Mutations in a minibinder against a putative pre-16S rRNA nuclease

An isoleucine in a loop of the target is the landmark of this site, with side chains from the binder's first and fourth helices gathered around it. The target is a putative pre-16S rRNA nuclease from Bacteroidales, and its partner is a 75-residue minibinder. All structures and binding outcomes here are a model's predictions, and none has been measured.

Target sequence: MGRIVALDIGRKRTGVAATDILRITPNGLGYQPTGSVADWLKAYAEWEPVDLIVIGKPTQVDGSDSESVKYIEPVVNRLQKILPDIEIVRHDERFTTVLAHRAMIEGGLSKMKRREKGLADEVSAVIILQGFMESRFYQEKYR

Starting binder: REELIRKFFREFLKGLPDSPSNRKYAKAVIETVRDGGTTEEFIKRYRKTFSAKQRVQAVIALRSLRKRLAEELAQ

The predicted pose of the binder on its target:
Amino acid sequence: MGRIVALDIGRKRTGVAATDILRITPNGLGYQPTGSVADWLKAYAEWEPVDLIVIGKPTQVDGSDSESVKYIEPVVNRLQKILPDIEIVRHDERFTTVLAHRAMIEGGLSKMKRREKGLADEVSAVIILQGFMESRFYQEKYR
Amino acid sequence: REELIRKFFREFLKGLPDSPSNRKYAKAVIETVRDGGTTEEFIKRYRKTFSAKQRVQAVIALRSLRKRLAEELAQ
């Protein structure tokens, strides 16, 4: 059984999370430069079994959707090329920002600390992964 | 129940970078699950012990571990 890896792909930084082998907990793995995250994941997969990649799917319709496509699609295309045997699933991230913020408040982080570069990206990736693991699709297909 | 807690601890620890800090952190999280402690109690107890990242991760991990434990015990 391999890990599930979630990516919260942003313009400059991509938050990363992965499960343990038994898929019990989603764990943050920091962030990577978006331009090299696919190559990072290929290297990670050489040492850790990875079966599934979950990528956040923007749900709003606006100008940011076209900008998001500019940096998300190249990462997906690269992953499909260098990791063709690992399934990629898109997961709705409508509530990810709110849930990430809530988790940071509950964790006792100051307002200034919650704005630290990379932290929100990493927490968002963990929330994406947690939401996917709790989804009916995951429960029916992979549990 | 004890066997499930040991299994969860082993896998939770493996999901983290190997370091003395993460070992201490993983023990604290698992002990909280074992003892039925709340997330609020964990944060109050360990606010000055663990990093901001570890504390946020604990909020999320405690939820997942409790849910999985309840599911496996219900089987």
């Amino acid at each position: 059984m391999g890990r599930i890896v979630a990516l919260d792909i942003g313009r400059k930084r991509t938050g990363v999370a992965a499960t343990d082998i038994l898929r019990i907990t989603p764990n943050g793995l920091g962030y990577q430069p978006t331009g090299s995250v696919a190559d990072w994941l290929k290297a990670y997969a050489e040492w850790e079994p990875v079966d599934l990649i979950v990528i956040g799917k923007p749900t709003q319709v606006d100008g940011s959707d076209s900008e998001s496509v500019k940096y998300i699609e190249p990462v997906v295309n690269r992953l499909q090329k260098i990791l063709p045997d690992i399934e990629i699933v898109r997961h709705d991230e409508r509530f990810t920002t709110v849930l990430a913020h809530r988790a940071m408040i509950e964790g006792g982080l100051s307002k200034m600390k919650r704005r630290e570069k990379g932290l929100a990206d990493e927490v968002s990736a963990v929330i994406i992964l947690q939401g996917f693991m709790e989804s009916r699709f995951y429960q029916e297909k992979y549990r | 129940r004890e066997e499930l807690i040991r299994k969860f601890f082993r896998e939770f620890l493996k999901g983290l970078p190997d370091s003395p800090s993460n070992r201490k952190y993983a023990k604290a999280v698992i002990e909280t699950v074992r003892d039925g402690g709340t997330t609020e109690e964990f944060i109050k107890r360990y606010r000055k012990t663990f990093s901001a990242k570890q504390r946020v991760q604990a909020v999320i991990a405690l939820r997942s571990l409790r849910k999985r434990l309840a599911e496996e015990l219900a089987q």

That isoleucine is the target's Ile24, in a loop that also presents Asp20, Leu22 and Thr25. The binder's first helix lies against this loop. Its fourth helix runs to the loop from a second, largely hydrophobic patch formed by the target's Ala103, Met104, Leu109, Val123 and Val126, and its third helix meets the rim of that patch at Glu106 and Gly107. Each design is made from, and compared with, the best one so far, which I call the reference. At first, that is the starting binder.

In the model, Val59Pro seems to leave affinity intact. Val59, in the binder's fourth helix, rests against the target's Ala103 and Glu106, and proline keeps only Glu106. The third helix loses its contacts with the rim, while the binder's Gln57 gains a hydrogen bond to the target's Glu122 and Ile60 reaches the target's Gln130. Gains and losses may cancel, and the reference stays as it is.

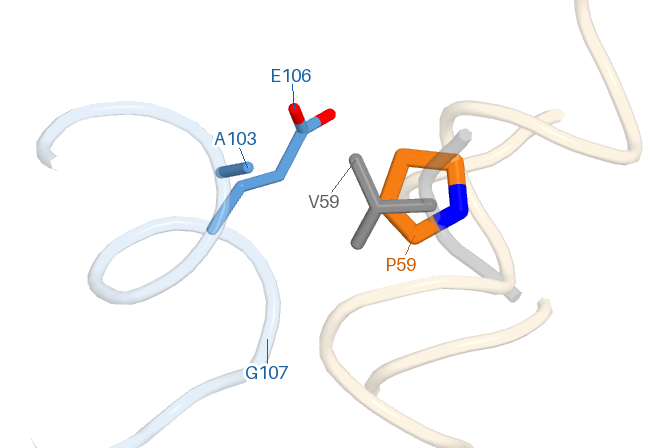
Val59Pro, with the old side chain in gray, the new one in orange and the target's Ala103, Glu106 and Gly107 in blue. Only one of the repeated predictions is pictured each time, with dashes for its possible hydrogen bonds; the text goes by what most predictions agree on, which may be fewer bonds.

Predicted binding after Glu11Tyr is about the same. Glu11, in the binder's first helix, lies on the target's Leu22 and Ile24, with its negative charge close to that of Asp20. Tyrosine removes the like-charge pairing and still touches Leu22, but gives up Ile24 and adds no polar contact. Neutralizing the position is apparently not enough, and the mutation is dropped.

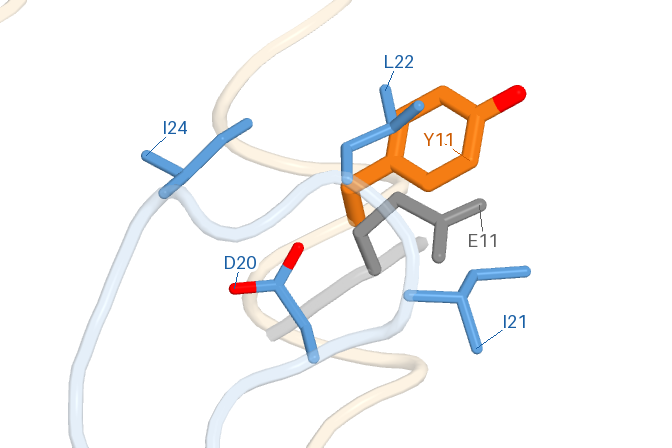
Glu11Tyr beside the target's Asp20, Ile21, Leu22 and Ile24.

The binder is next modified through Val56Leu, and its computed affinity falls. Val56 points from the fourth helix into the hydrophobic patch, among the target's Ala103, Met104, Leu109 and Val123. Leucine meets the same residues, but the binder's Thr39 leaves the target's Glu106, and its Arg47 and Ser64 lose hydrogen bonds to the target's Gly108 backbone and Gln130, respectively. My reading is that the longer side chain props the binder slightly away from a surface that valine already fits. Valine stays.

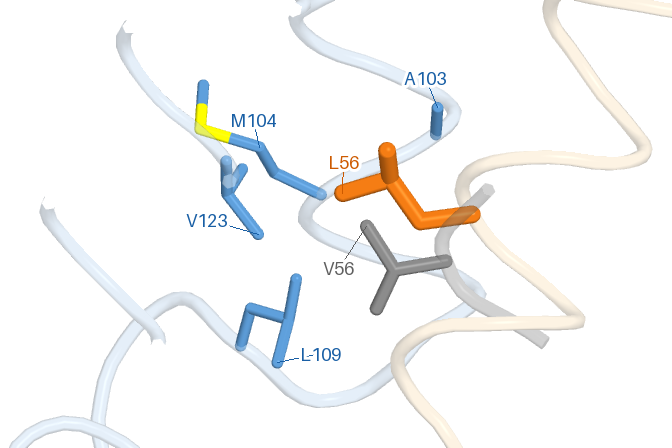
Val56Leu among the target's Ala103, Met104, Leu109 and Val123.

From what the model says, Ile60Trp likely has no effect on binding. A turn further along the same helix, Ile60 covers the target's Ala103 and Val126, and the broad indole extends this to Ile127 and Gln130. Some packing appears elsewhere too, but the binder's Lys53 loses its salt bridge to the target's Glu122. There seems to be room for bulk here without any net reward, so isoleucine is retained.

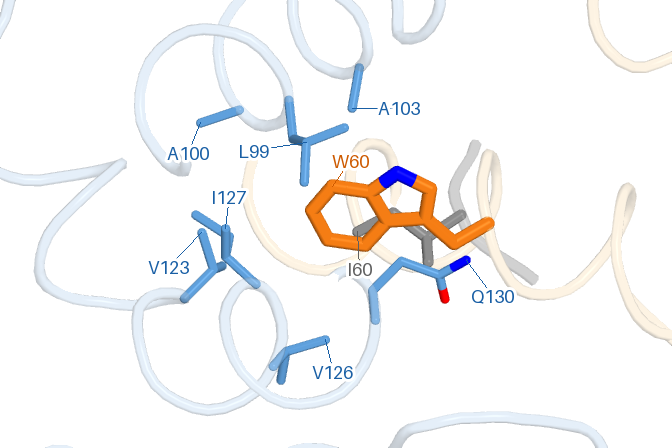
Ile60Trp with nearby target residues, including Ala103, Val126, Ile127 and Gln130.

With Arg55Leu present, the binder's hold on the target is expected to loosen. Arg55, near the start of the fourth helix, lies against the target's Gly107 and hydrogen bonds to its backbone. That glycine ends a target helix, where carbonyl groups commonly lack partners. A leucine side chain has no donor to offer and only grazes the glycine, which probably explains the loss. The reference keeps its arginine.

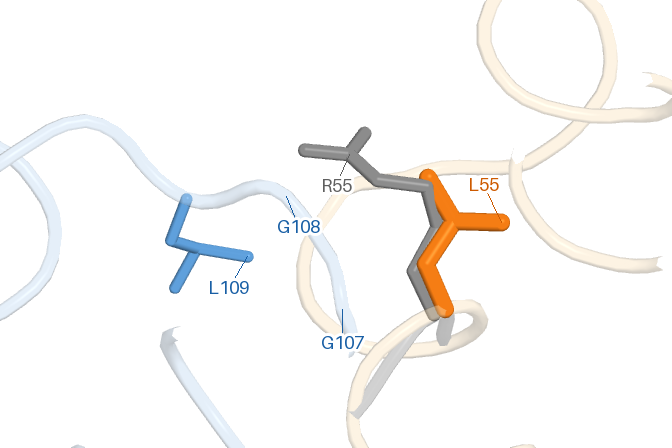
Arg55Leu next to the target's Gly107, Gly108 and Leu109.

Arg63Pro seems to diminish the modelled affinity. The binder's Arg63 forms a salt bridge with the target's Glu134, whereas proline makes no lasting contact. The effects spread: the binder's Gln57 loses its hydrogen bond to the target's Gly28 backbone, and its Ser64 and Thr39 come away from the target's Thr25 and Glu106. Proline lacks the amide hydrogen a helix normally uses, so distortion of the fourth helix may matter as much as the missing charge. This design is set aside.

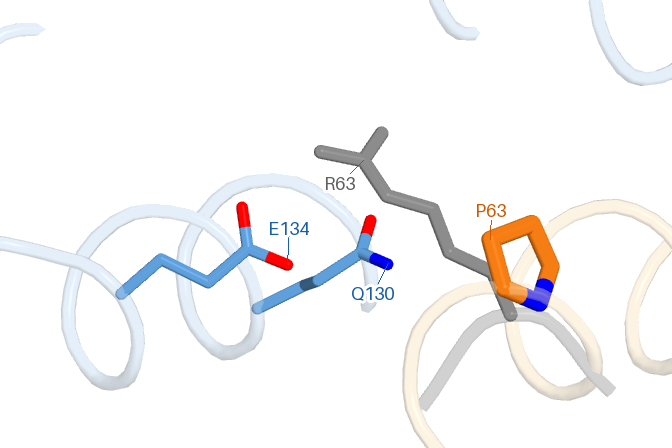
Arg63Pro with the target's Gln130 and Glu134.

Binding after Glu11His is computed to be much the same. Histidine behaves as tyrosine does at this first-helix position, ending the repulsion with the target's Asp20 and keeping Leu22 while losing Ile24. Neither ring forms a hydrogen bond to the loop, and the starting binder remains the reference.

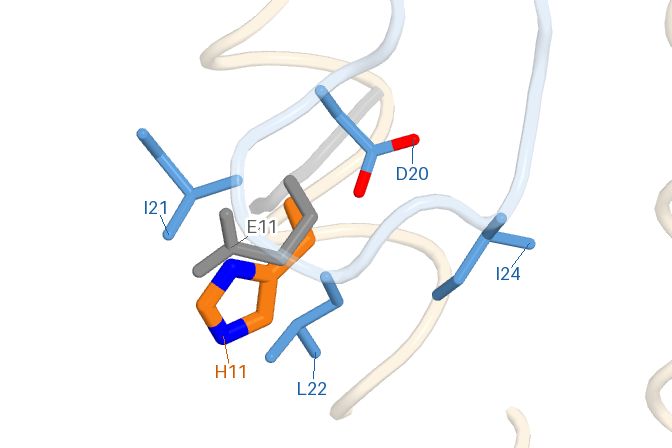
Glu11His beside the target's Asp20, Ile21, Leu22 and Ile24.

When the binder is modified through Glu11Ser, its predicted affinity rises. Where glutamate sets a like charge beside the target's Asp20, serine hydrogen bonds to that aspartate and to the backbone of Leu22, nestling against both residues. Tyrosine and histidine also remove the charge, so I attribute the gain to a short side chain that places its hydroxyl where the loop can use it. This design becomes the reference.

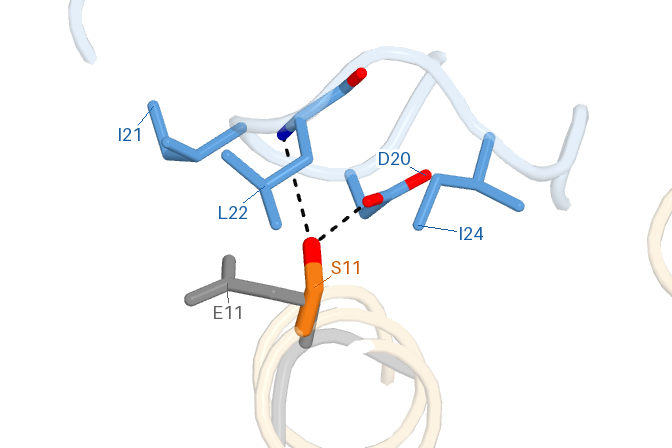
Glu11Ser beside the target's Asp20, Ile21, Leu22 and Ile24.

According to the model, Val59Pro, now on top of Glu11Ser, likely enhances binding. Again proline keeps the target's Glu106 and gives up Ala103, but this time the third helix loses only the hydrogen bond from Arg47 to the target's Gly108. The binder's Gly15 backbone bonds to the target's Asn27, its Ile60 reaches the target's Pro26, and its Gln57 trades contacts with Pro26 and Asn27 for a hydrogen bond to Glu122. The proline's own contacts do not explain the gain, which may come from a small reseating of the helix that pays off once Ser11 is present. Both mutations are carried forward.

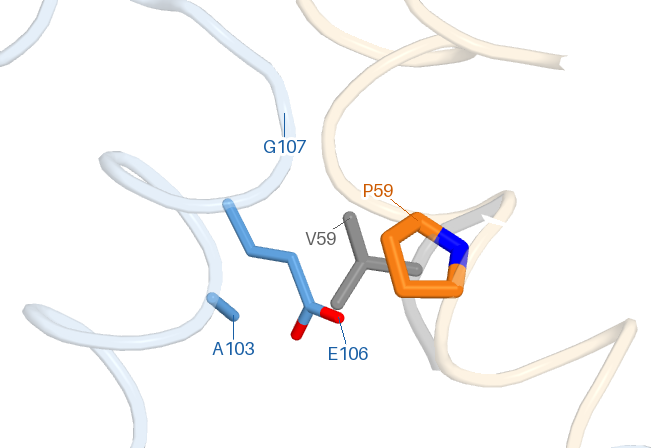
Val59Pro with the target's Ala103, Glu106 and Gly107.

With Phe8Tyr in place, the binder's grip is predicted to hold. Either ring, projecting from the first helix, lies against the target's Ile24. The added hydroxyl finds no partner on the target, and the bond from the binder's Gly15 to the target's Asn27 disappears. The ring seems to be the useful part, and phenylalanine stays.

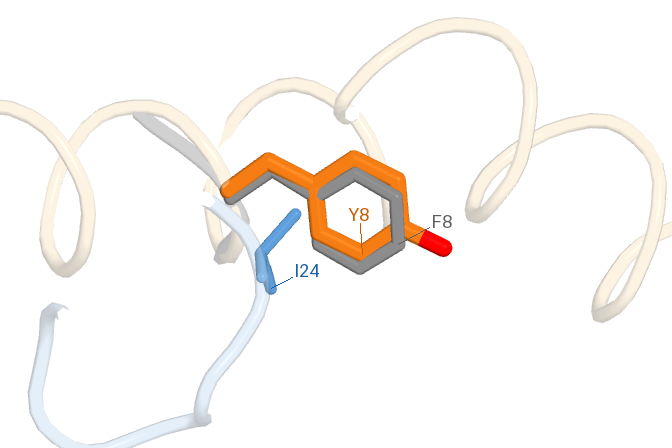
Phe8Tyr against the target's Ile24.

Arg63Lys appears to leave the computed affinity intact. Lysine preserves the salt bridge to the target's Glu134 and, unlike proline, sits comfortably in a helix. Nothing at this binder position seems to need arginine's guanidinium group in particular, but with no gain the reference is unchanged.

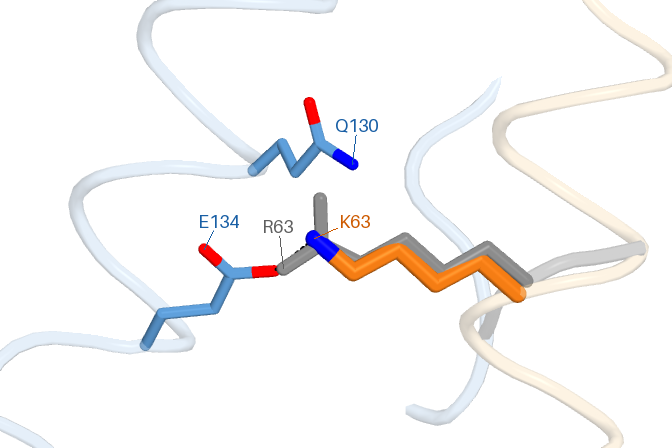
Arg63Lys with the target's Gln130 and Glu134.

Binding after Lys53Ser is predicted to be stronger. At the beginning of the fourth helix, lysine's salt bridge to the target's Glu122 becomes a serine hydrogen bond to the same residue, and the binder's Arg55 now settles against the target's Leu109. Meanwhile the binder's Gly15, Gln57 and Arg63 lose their polar links to the target's Asn27, Glu122 and Glu134, respectively, so the contacts alone hardly account for the result. Perhaps a short side chain holds Glu122 with less loss of freedom and lets this end of the helix sit closer. Lys53Ser joins the reference.

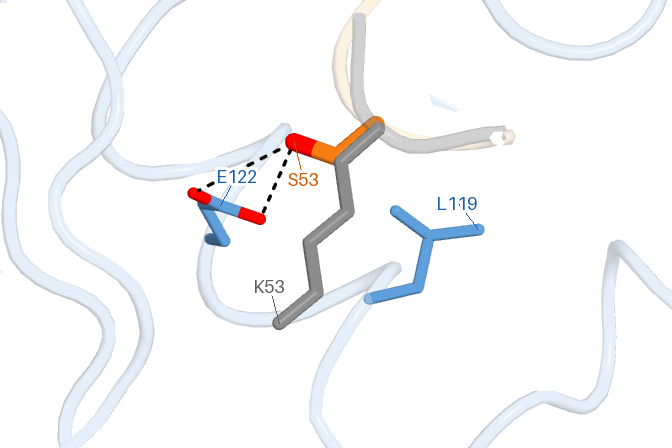
Lys53Ser near the target's Leu119 and Glu122.

The next change is Asp35Asn, and the modelled affinity holds steady. This residue is in the binder's second helix, and neither the acid nor the amide makes a persistent contact with the target. Removing a charge away from the interface appears to matter little, and the mutation is not kept.

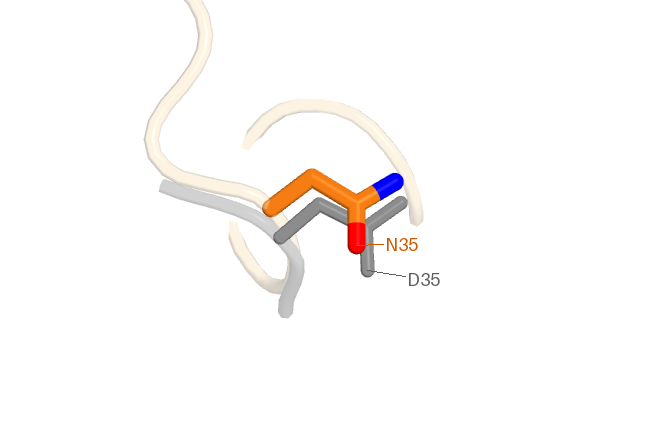
Asp35Asn, with no target residue close enough to be drawn.

By the model's account, Arg55Gln likely makes no difference to binding. Glutamine keeps the hydrogen bond to the target's Gly107 backbone and the contact with Leu109. It also bonds to the target's Lys113, which the binder's Ala52 now touches. Set beside the leucine design, this suggests that position 55 needs a hydrogen bond donor of sufficient reach, with the positive charge optional. Arginine remains in the reference.

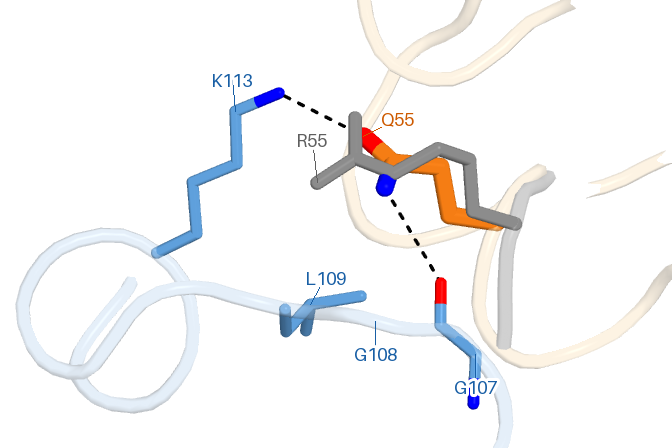
Arg55Gln with the target's Gly107, Gly108, Leu109 and Lys113.

With Glu71Ile present, the binder's hold is expected to stay about as it is. Glu71, toward the far end of the fourth helix, forms a salt bridge with the target's Arg143, and isoleucine has no stable contact. However, the binder's Arg68 also ceases to lie near that arginine, so an attraction and a repulsion vanish together and may offset each other. The mutation is left out.

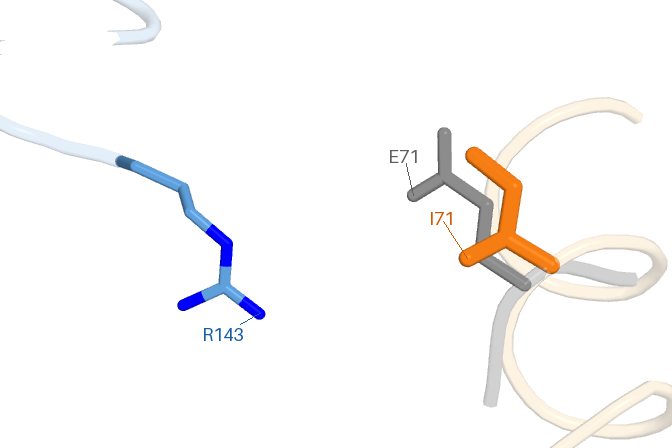
Glu71Ile near the target's Arg143.

Ala61Gln seems to leave predicted affinity where it is. Alanine, in the middle of the fourth helix, only brushes the target's Thr25. Glutamine lies against it and hydrogen bonds to the target's Asn27 and the backbone of Pro26, while the binder's Gly15 and Arg63 regain their polar links. The richer contacts do not explain the flat result, although stripping water from an amide can cost as much as its new bonds return. Alanine stays.

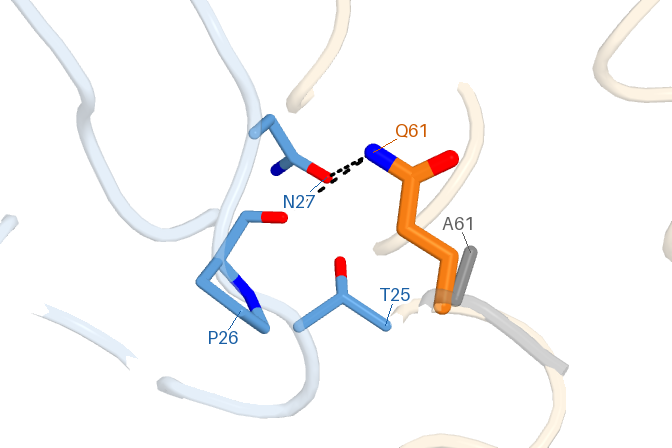
Ala61Gln alongside the target's Thr25, Pro26 and Asn27.

Computed binding after Arg66Gln is essentially the same. Neither side chain at this fourth-helix position engages the target consistently. Elsewhere, the binder's Gln57 regains its bond to the target's Glu122, and both its Arg68 and Glu71 part from the target's Arg143. These shifts look roughly balanced, and the reference stands.

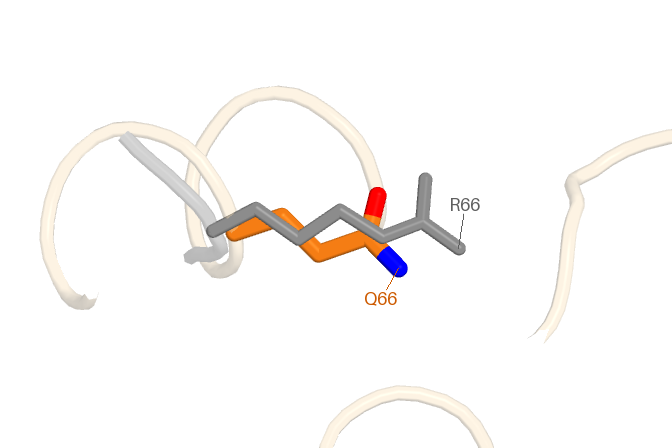
Arg66Gln, with no target residue near enough to show.

The binder is then modified through Leu65Arg, and its predicted affinity falls steeply. Leu65, in the fourth helix, makes hydrophobic contact with the target's Ile24 and Thr25. Arginine still touches Ile24, and adds a hydrogen bond to Thr25 and a salt bridge to Asp20. But the binder's Ser11 loses its hydrogen bonds to Asp20 and the Leu22 backbone, and its Ile60 lifts off the target's Val126. I infer that the long, charged side chain intrudes on a spot suited to leucine and displaces the serine from the loop. Leucine is retained.

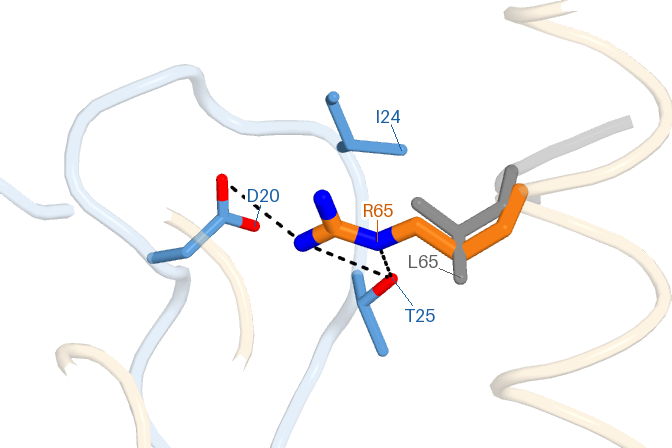
Leu65Arg with the target's Asp20, Ile24 and Thr25.

From what the model says, Lys14Glu likely has no effect on binding. This residue, at the end of the binder's first helix, hydrogen bonds to the target's Arg3 through its backbone, so the bond survives the charge reversal. The glutamate forms no salt bridge with Arg3, and although the binder's Arg68 is no longer close to the target's Arg143, no benefit follows. The mutation is not adopted.

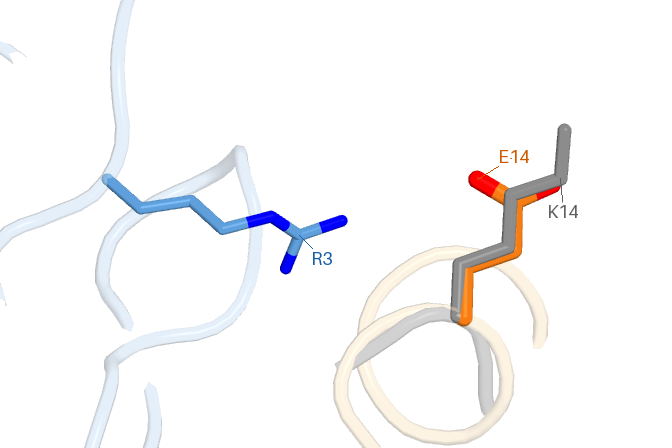
Lys14Glu near the target's Arg3.

The best design overall is Glu11Ser + Lys53Ser + Val59Pro. It is predicted to bind far better than the starting binder, and its interface is modelled with confidence.

Final binder: REELIRKFFRSFLKGLPDSPSNRKYAKAVIETVRDGGTTEEFIKRYRKTFSASQRVQAPIALRSLRKRLAEELAQ

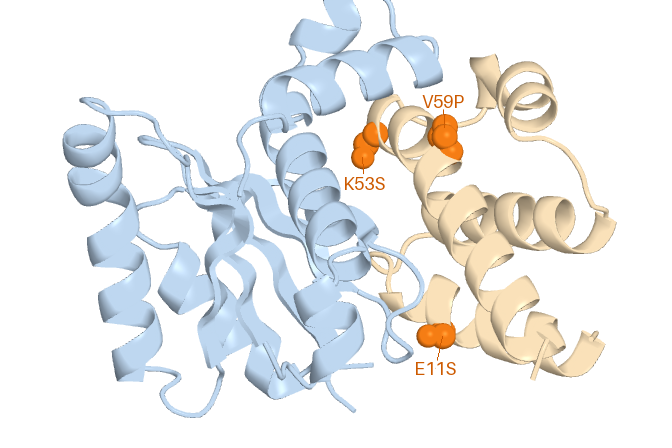
The final complex, with the target in pale blue, the binder in pale orange and the side chains of Glu11Ser + Lys53Ser + Val59Pro as orange spheres.

Taken together, the predictions favor a binder that holds both the loop and the hydrophobic patch with well-fitted nonpolar side chains. At the loop, that means aromatic rings at binder positions 8 and 12 and leucine at 65, against the target's Ile24 and Thr25. At the patch, it means valine at binder position 56 and a hydrophobic residue at 60, where size matters less. Around these, the predictions favor serine at 11 for the target's Asp20 and Leu22 backbone, serine at 53 for its Glu122, and a donor such as arginine or glutamine at 55 for its Gly107 backbone. Proline at 59 is favored once Ser11 is present.

The changes to avoid, by the same predictions, are leucine at binder position 55 or 56, proline at 63 and, above all, arginine at 65. Altering the charges at 14, 35, 66 or 71 does little. In the model, this target responds better to short polar side chains placed precisely against its Asp20 and Glu122 than to long basic ones reaching for the same acids.